Mutations in a minibinder against a YozE SAM-like domain-containing protein

The binder covers a largely helical surface of its target, a YozE SAM-like domain-containing protein from Bacilli. A tryptophan and nearby leucines form a hydrophobic patch there, bordered by polar and charged side chains and by a loop near the amino terminus. All structures and outcomes are computed rather than measured, so every statement about binding is a prediction.

Target sequence, possibly one domain of the full protein: MSNKNEHGFWEWLQIDYFSRFPDATNDDVTKFLLRFTEASKNSTKEGSKIIEELFEEERKRRKGR

Starting design, an 87-residue helical minibinder: SNILDLLRSLIQQARRASPEEAEKKIELLSLISLDVAENEGVDDRARRRVHGLLDRVKVASIDEALRYLERIVDILEADRRARRAAQ

The two are predicted to dock like this:
């Protein structure tokens, strides 16, 4: 299933991140991906829901900078 | 947005990090590396080499794990280069 796409989950996620925040650095996206891994360990929520929440938090964080 | 460049950046971040933070980065590096290695089109021998190195990462010290991860990225980069040359 994922092997039929041009990108796996993690590659897709970093592409999505840069589409939303085109001026971000590799450091910014790696911090985001680390937050996702930690949130996934500590939650029973679906991964898509966790990602949605993290993107909203990221948007707010970057606006507040 | 090249995923292999991201992996190299994350390796360098892990080298600069405290041991606790380095362990978290190594975990993420392993997850992404496995994801890339499973892409359709990756040569079976390259994939098997990556899997073997990832098994070693699981039981390695931080320094050893980062050396294994650098080798993994080299393998994946060479595979992509070989595939592009064949097109």
């Amino acid at each position: 299933m994922s092997n039929k796409n041009e990108h796996g989950f993690w590659e897709w996620l970093q592409i999505d991140y840069f589409s939303r925040f085109p001026d971000a650095t590799n450091d910014d996206v790696t911090k985001f991906l680390l937050r996702f891994t930690e949130a996934s360990k500590n939650s029973t929520k679906e991964g898509s829901k966790i990602i949605e929440e993290l993107f909203e938090e990221e948007r707010k964080r970057r606006k507040g900078r | 947005s090249n995923i292999l460049d991201l992996l190299r950046s994350l390796i360098q971040q892990a080298r600069r990090a405290s041991p606790e933070e380095a362990e978290k980065k190594i975990e993420l590096l392993s997850l992404i590396s496995l994801d890339v290695a499973e892409n359709e089109g990756v040569d079976d021998r390259a994939r098997r080499r990556v899997h073997g190195l990832l098994d070693r990462v699981k039981v390695a010290s931080i320094d050893e794990a980062l050396r294994y991860l650098e080798r993994i990225v080299d393998i994946l980069e060479a595979d992509r280069r070989a595939r592009r040359a064949a097109q």

In the starting complex, binder helix 1 lies along target residues Glu11, Gln14, Asn26, Asp27, Val29 and Thr30. Helix 2 covers target Gly8 to Trp10, Leu33, Leu34 and Lys41, and helix 4 reaches target Glu11. Each variant is made from, and compared with, the current lead, which is at first the starting design.

Variant 1. Glutamate is put in place of binder Gln13, a helix 1 residue that hydrogen-bonds to target Asp27 and Thr30. The mutation is computed to be unfavorable. Those hydrogen bonds disappear, and the new carboxylate lies near that of Asp27, making charge repulsion a likely cause. Elsewhere, binder Ser9 leaves target Asn26, while binder Lys24 and Lys25 meet target Glu38 and Leu34, respectively.

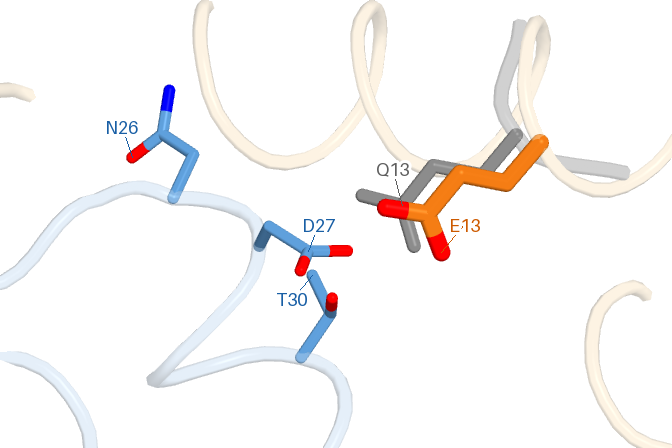
Glutamate (orange) in place of binder Gln13 (gray), with target Asn26, Asp27 and Thr30 in blue. Throughout, dashed lines are the polar contacts of just the one model drawn; the discussion ignores those that don't recur across predictions.

Variant 2. This variant has glutamine in place of binder Asn39, a loop residue that only grazes target Glu6, Gly8 and Glu11. It scores far below the current lead. The longer amide brushes target Asn3, His7 and Gly8, and so slight a shift in contacts does not explain so large a loss.

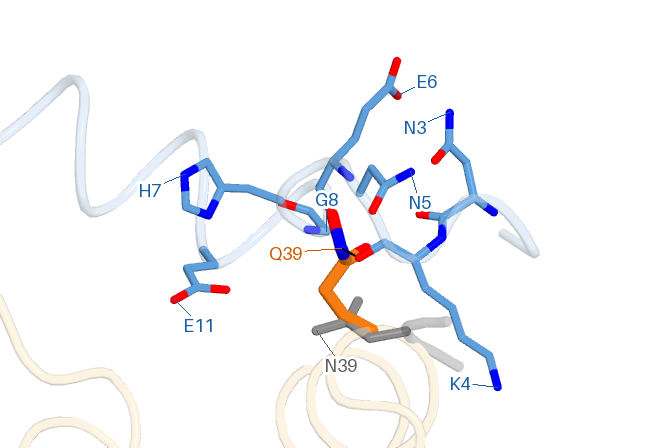
Glutamine in place of binder Asn39, with target Asn3 through Gly8 and Glu11.

Variant 3. Alanine stands in place of binder Asp35, which rests against target Gly8 and Trp10 from helix 2 and hydrogen-bonds to the backbone of Phe9 and Trp10. The modelled interface deteriorates sharply, and the binder can no longer be placed reliably on the target. A methyl group cannot accept hydrogen bonds, so the mutation probably removes an anchor to the target backbone.

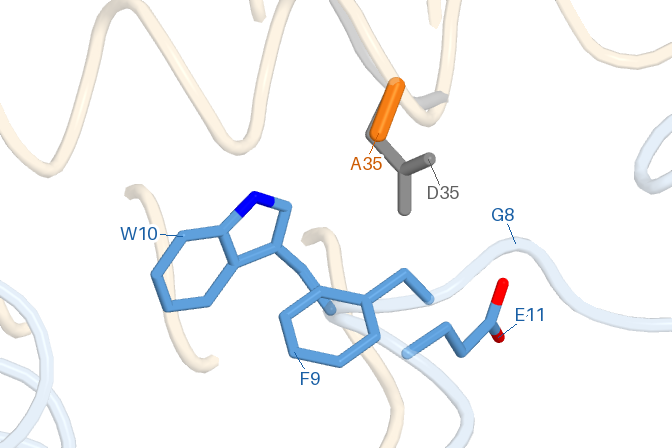
Alanine in place of binder Asp35, overlaid on the earlier design's pose, with target Gly8, Phe9, Trp10 and Glu11.

Variant 4. Asparagine is put in place of binder Asp35, again the residue bonded to the backbone of target Phe9 and Trp10. The variant is a much poorer predicted binder, with no dependable bound arrangement. Asparagine keeps roughly the shape of aspartate but loses the charge and trades an acceptor oxygen for a donor group. Together with the alanine result, this suggests that the site needs the carboxylate itself.

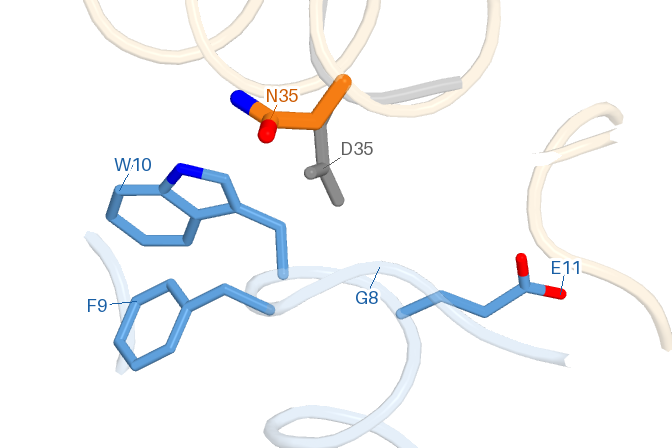
Asparagine in place of binder Asp35, overlaid on the earlier design's pose, with target Gly8 through Glu11.

Variant 5. Serine stands in place of binder Glu38, a helix 2 residue without a lasting contact to the target. The predicted effect is neutral. Serine also stays clear of the target, which probably explains why the lost length and charge make little difference.

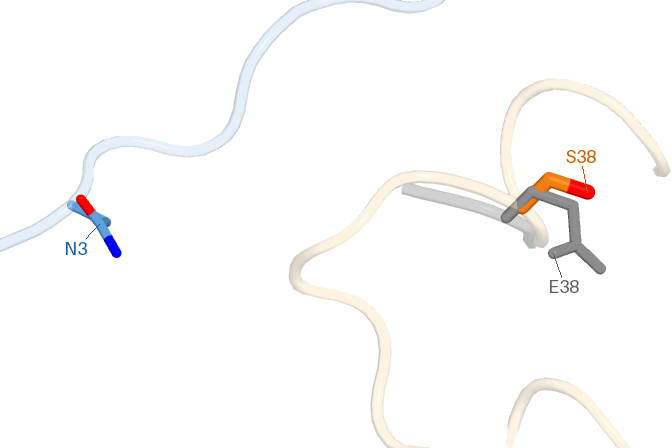
Serine in place of binder Glu38, with target Asn3.

Variant 6. This variant carries glutamine in place of the same unengaged binder Glu38. It scores about level with the current lead, which is still the starting design. The amide finds no stable partner on the target, again suggesting that the charge here is dispensable.

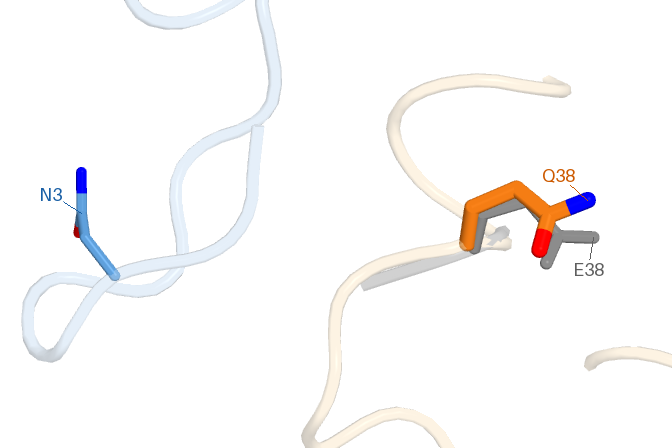
Glutamine in place of binder Glu38, with target Asn3.

Variant 7. Phenylalanine is put in place of binder Leu4, which lies in helix 1 and makes no persistent target contact. The mutation is expected to help, and the variant becomes the current lead. The ring does not engage the target either, although binder Lys25 now rests on target Leu34. An indirect effect on how the binder's helices sit is possible, but the contacts at position 4 offer no explanation.

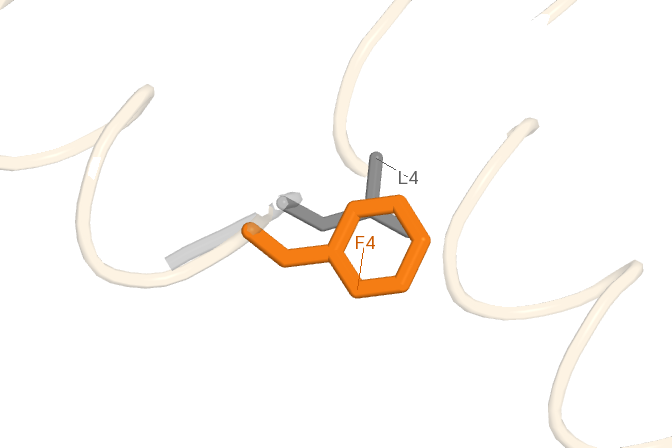
Phenylalanine in place of binder Leu4, with no target residue close enough to be drawn.

Variant 8. Proline stands in place of binder Glu40, a loop residue with no regular partner on the target. Predicted binding is essentially unchanged, and the mutation is not kept. Proline likewise makes no lasting contact, and binder Lys25 parts from target Leu34. The loop appears to tolerate a more constrained backbone, and the Lys25 contact seems to count for little.

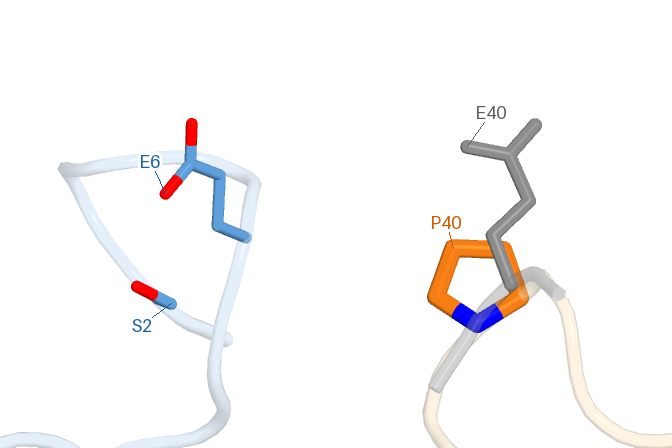
Proline in place of binder Glu40, with target Ser2 and Glu6.

Variant 9. This variant has isoleucine in place of binder Leu10, which sits against target Thr30 from helix 1. The modelled interface improves, and the variant, carrying both Phe4 and Ile10, becomes the current lead. Isoleucine keeps the Thr30 contact, and binder Gln13 now packs against its hydrogen-bond partners, target Asp27 and Thr30. Binder Leu6 leaves target Thr30, and binder Lys25 leaves target Leu34. Branching closer to the backbone may let this stretch of helix 1 seat more snugly.

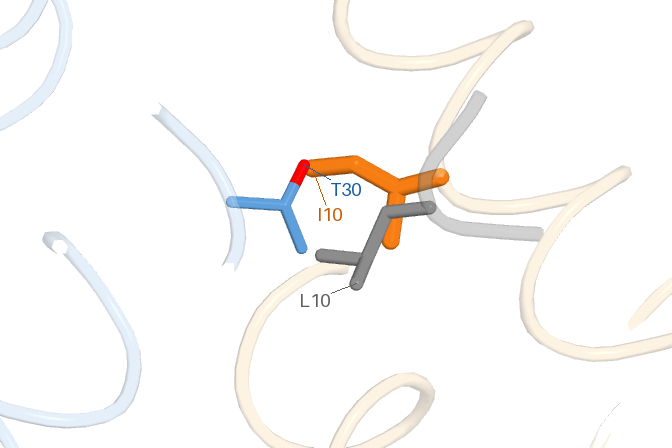
Isoleucine in place of binder Leu10, with target Thr30.

Variant 10. Proline is again put in place of binder Glu40, which in the current lead lightly brushes target Lys4 and Asn5. The mutation is computed to be neutral and is not retained. Proline holds no steady contact with the target loop, so those glancing contacts probably contribute little.

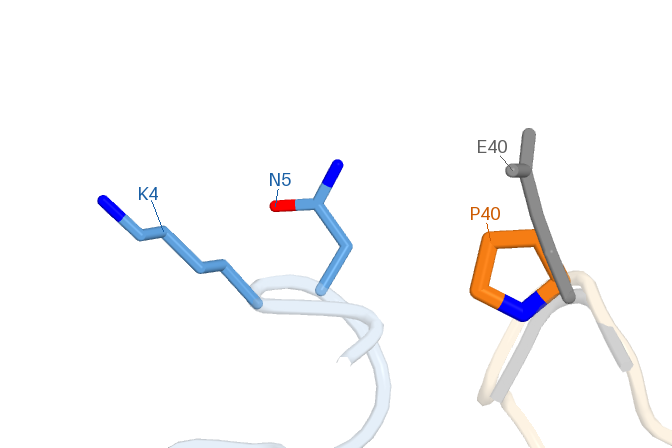
Proline in place of binder Glu40, with target Lys4 and Asn5.

Variant 11. Phenylalanine stands in place of binder Leu6, a helix 1 residue lying against target Gln14, Asn26 and Val29. The variant is a comparable predicted binder, and the current lead stays. The ring keeps these partners and also reaches target Leu33, but binder Ser1 loses target Phe18 and binder Ile3 loses target Gln14. The added packing may be offset by loosening at the start of the helix.

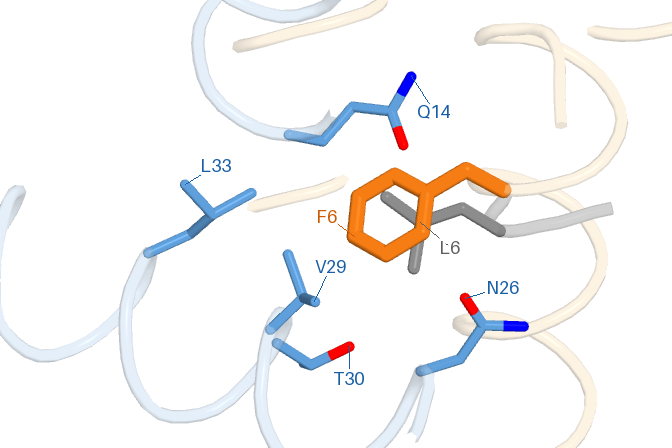
Phenylalanine in place of binder Leu6, with target Gln14, Asn26, Val29, Thr30 and Leu33.

Variant 12. Tryptophan is put in place of binder Leu28, which extends from helix 2 into the patch formed by target Trp10, Leu33 and Leu34. The mutation is expected to hurt severely, and the complex has no well-defined predicted geometry. The indole is probably too bulky for a space that suits leucine, so hydrophobic character alone seems insufficient here.

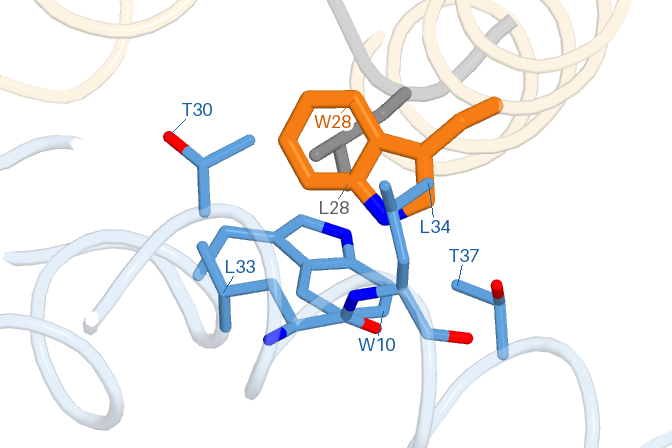
Tryptophan in place of binder Leu28, with target Trp10, Thr30, Leu33, Leu34 and Thr37.

Variant 13. This variant carries methionine in place of binder Leu31, another helix 2 residue in contact with target Trp10. It scores on a par with the current lead and is not carried forward. Methionine stays on Trp10 and extends to target Thr37. A flexible nonpolar chain of similar volume can apparently do the work of leucine.

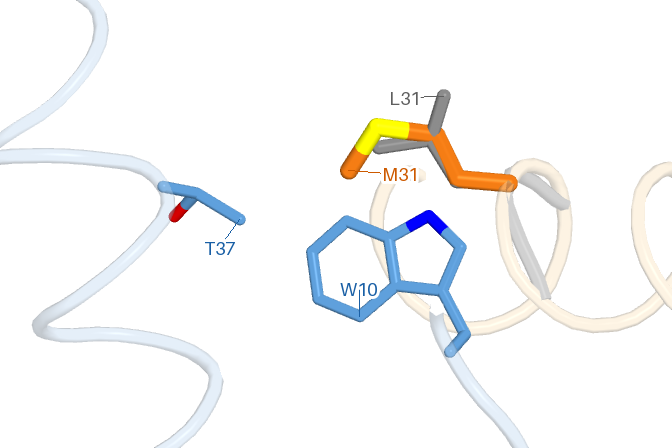
Methionine in place of binder Leu31, with target Trp10 and Thr37.

Variant 14. Threonine stands in place of binder Ile32, which also presses on target Trp10 from helix 2. The mutation is computed to be strongly unfavorable, leaving the binder's position on the target uncertain. Threonine retains the branched shape but is smaller and carries a hydroxyl. It probably covers the indole less well while bringing a polar group into a nonpolar contact.

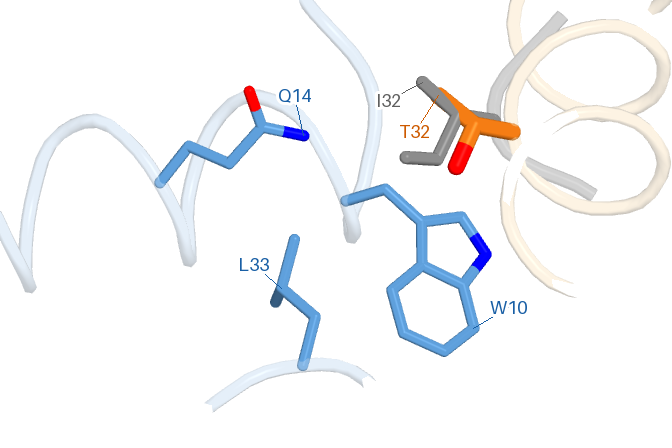
Threonine in place of binder Ile32, with target Trp10, Gln14 and Leu33.

Variant 15. Aspartate is put in place of binder Asn39, which in the current lead hydrogen-bonds to the backbone of target Glu6. The modelled interface is about as good as before, and asparagine is retained. The hydrogen bond is gone, the new charge lies near target Glu11, and binder Ser1 leaves target Phe18. The loop may be mobile enough to ease the repulsion between the acids.

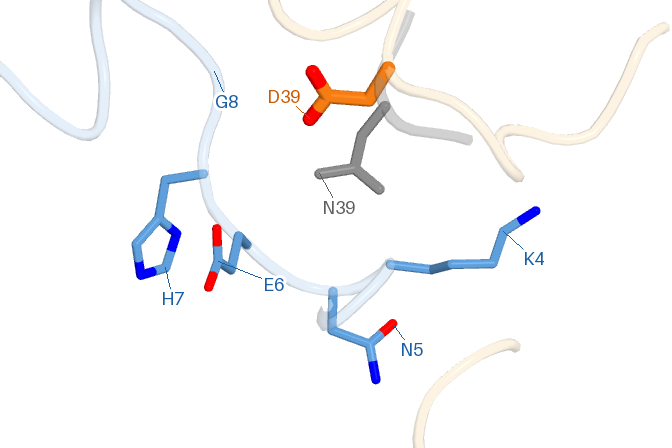
Aspartate in place of binder Asn39, with target Lys4 through Gly8.

Variant 16. This variant has histidine in place of binder Arg80, the helix 4 residue that forms a salt bridge with target Glu11. Predicted binding holds steady, and the current lead is unchanged. Histidine makes no lasting target contact, and the contacts of helix 1 rearrange. Binder Ile3 trades target Gln14 for Trp10 and bonds through its backbone to Glu11. Binder Ser9 gains a hydrogen bond to target Asn26, while binder Ser1 releases Asn26 and Phe18. Either the salt bridge matters little or the new contacts compensate for it.

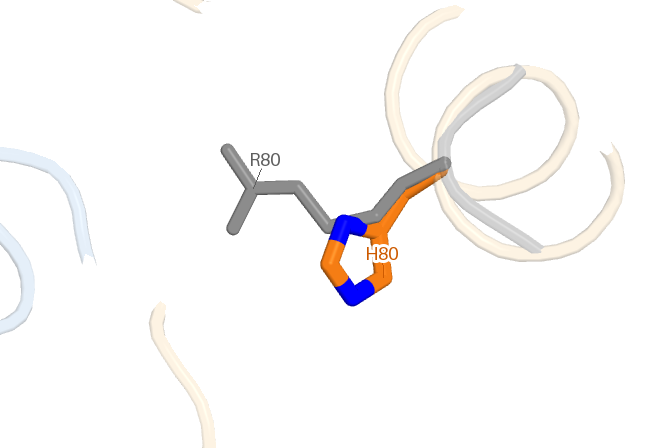
Histidine in place of binder Arg80, with the old binder overlaid on the new pose and no target residue close enough to be drawn.

Variant 17. Phenylalanine stands in place of binder Asn39, the loop residue bonded to the backbone of target Glu6. The variant scores about the same as the current lead and is not adopted. The ring finds no stable partner, binder Ser1 loses target Phe18 and Asn26, and binder Ile3 loses target Gln14. The bond to Glu6 again looks dispensable. The large loss with glutamine, seen in the starting design, remains unexplained.

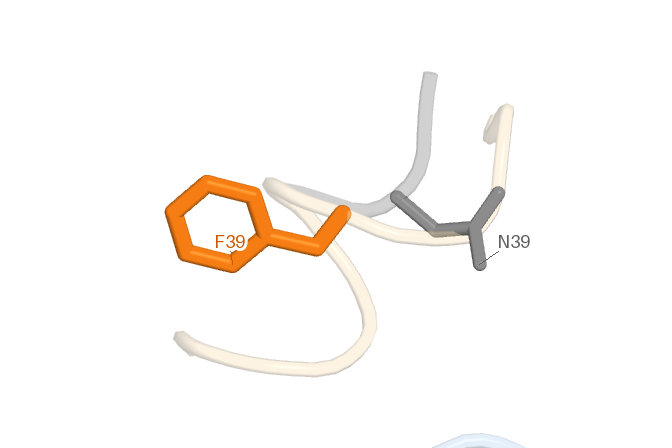
Phenylalanine in place of binder Asn39, with the old binder overlaid on the new pose and no target residue near enough to appear.

Variant 18. Leucine is put in place of binder Lys25, a helix 2 residue that skims target Thr30 and Leu34. The mutation is expected neither to help nor to hurt, and is not kept. Leucine does settle against Leu34, but extra packing at this edge of the hydrophobic patch appears to add little.

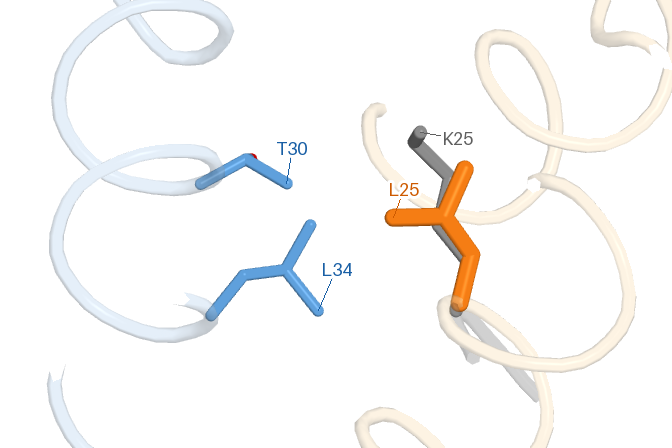
Leucine in place of binder Lys25, with target Thr30 and Leu34.

Variant 19. This variant carries alanine in place of binder Val36, a helix 2 residue in marginal contact with target Glu11. It is a similar predicted binder, so the current lead stands. Alanine has no steady target contact. Binder Asn39 bonds to the backbone of target Asn5, binder Glu40 rests on that same residue, and binder Ser1 loses its bond to target Asn26. The bulk of valine seems unnecessary at this peripheral position.

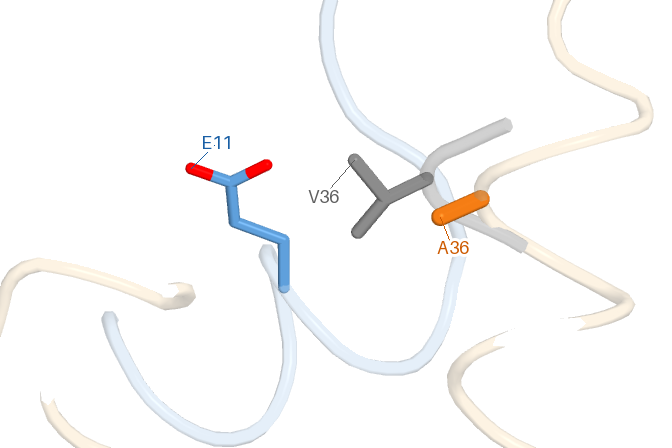
Alanine in place of binder Val36, with target Glu11.

The best design overall is variant 9, with phenylalanine in place of Leu4 and isoleucine in place of Leu10. It is a far better predicted binder than the starting design, and its interface is modelled with confidence.

Final design: SNIFDLLRSIIQQARRASPEEAEKKIELLSLISLDVAENEGVDDRARRRVHGLLDRVKVASIDEALRYLERIVDILEADRRARRAAQ

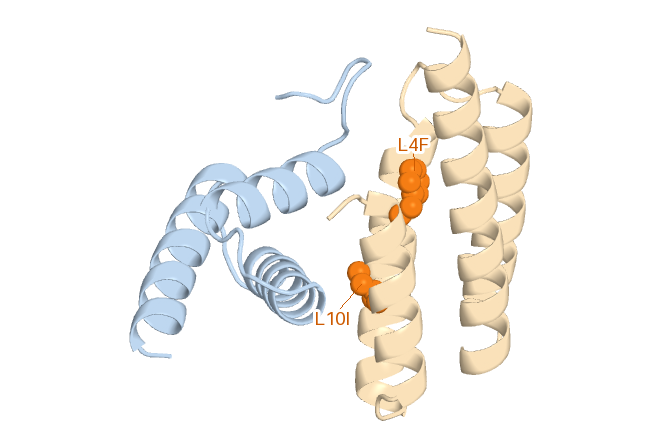
The whole final complex, with the target in pale blue, the binder in pale orange, and binder Phe4 and Ile10 as orange spheres.

The predictions favor a binder whose helix 2 fits closely around target Trp10. That fit calls for aspartate at binder position 35, bonded to the backbone of target Phe9 and Trp10, and for medium-sized nonpolar side chains: leucine at 28, leucine or methionine at 31, and isoleucine at 32. On helix 1, they favor isoleucine at 10 against target Thr30 and the neutral amide of Gln13 beside target Asp27 and Thr30. Phenylalanine is also favored at binder position 4, although it makes no steady contact with the target. The salt bridge from binder Glu27 to target Lys41 is present in the final design, but its contribution is untested.

The mutations tried at binder positions 6, 25, 36, 38, 40 and 80 leave predicted binding about the same, even where they add a contact. Position 39 calls for caution, since it accepts aspartate and phenylalanine in the final design but not glutamine in the starting one. The predictions argue against an acid at position 13 facing target Asp27, and more strongly against losing the carboxylate at 35, placing a side chain as large as tryptophan at 28, or putting a small polar one at 32.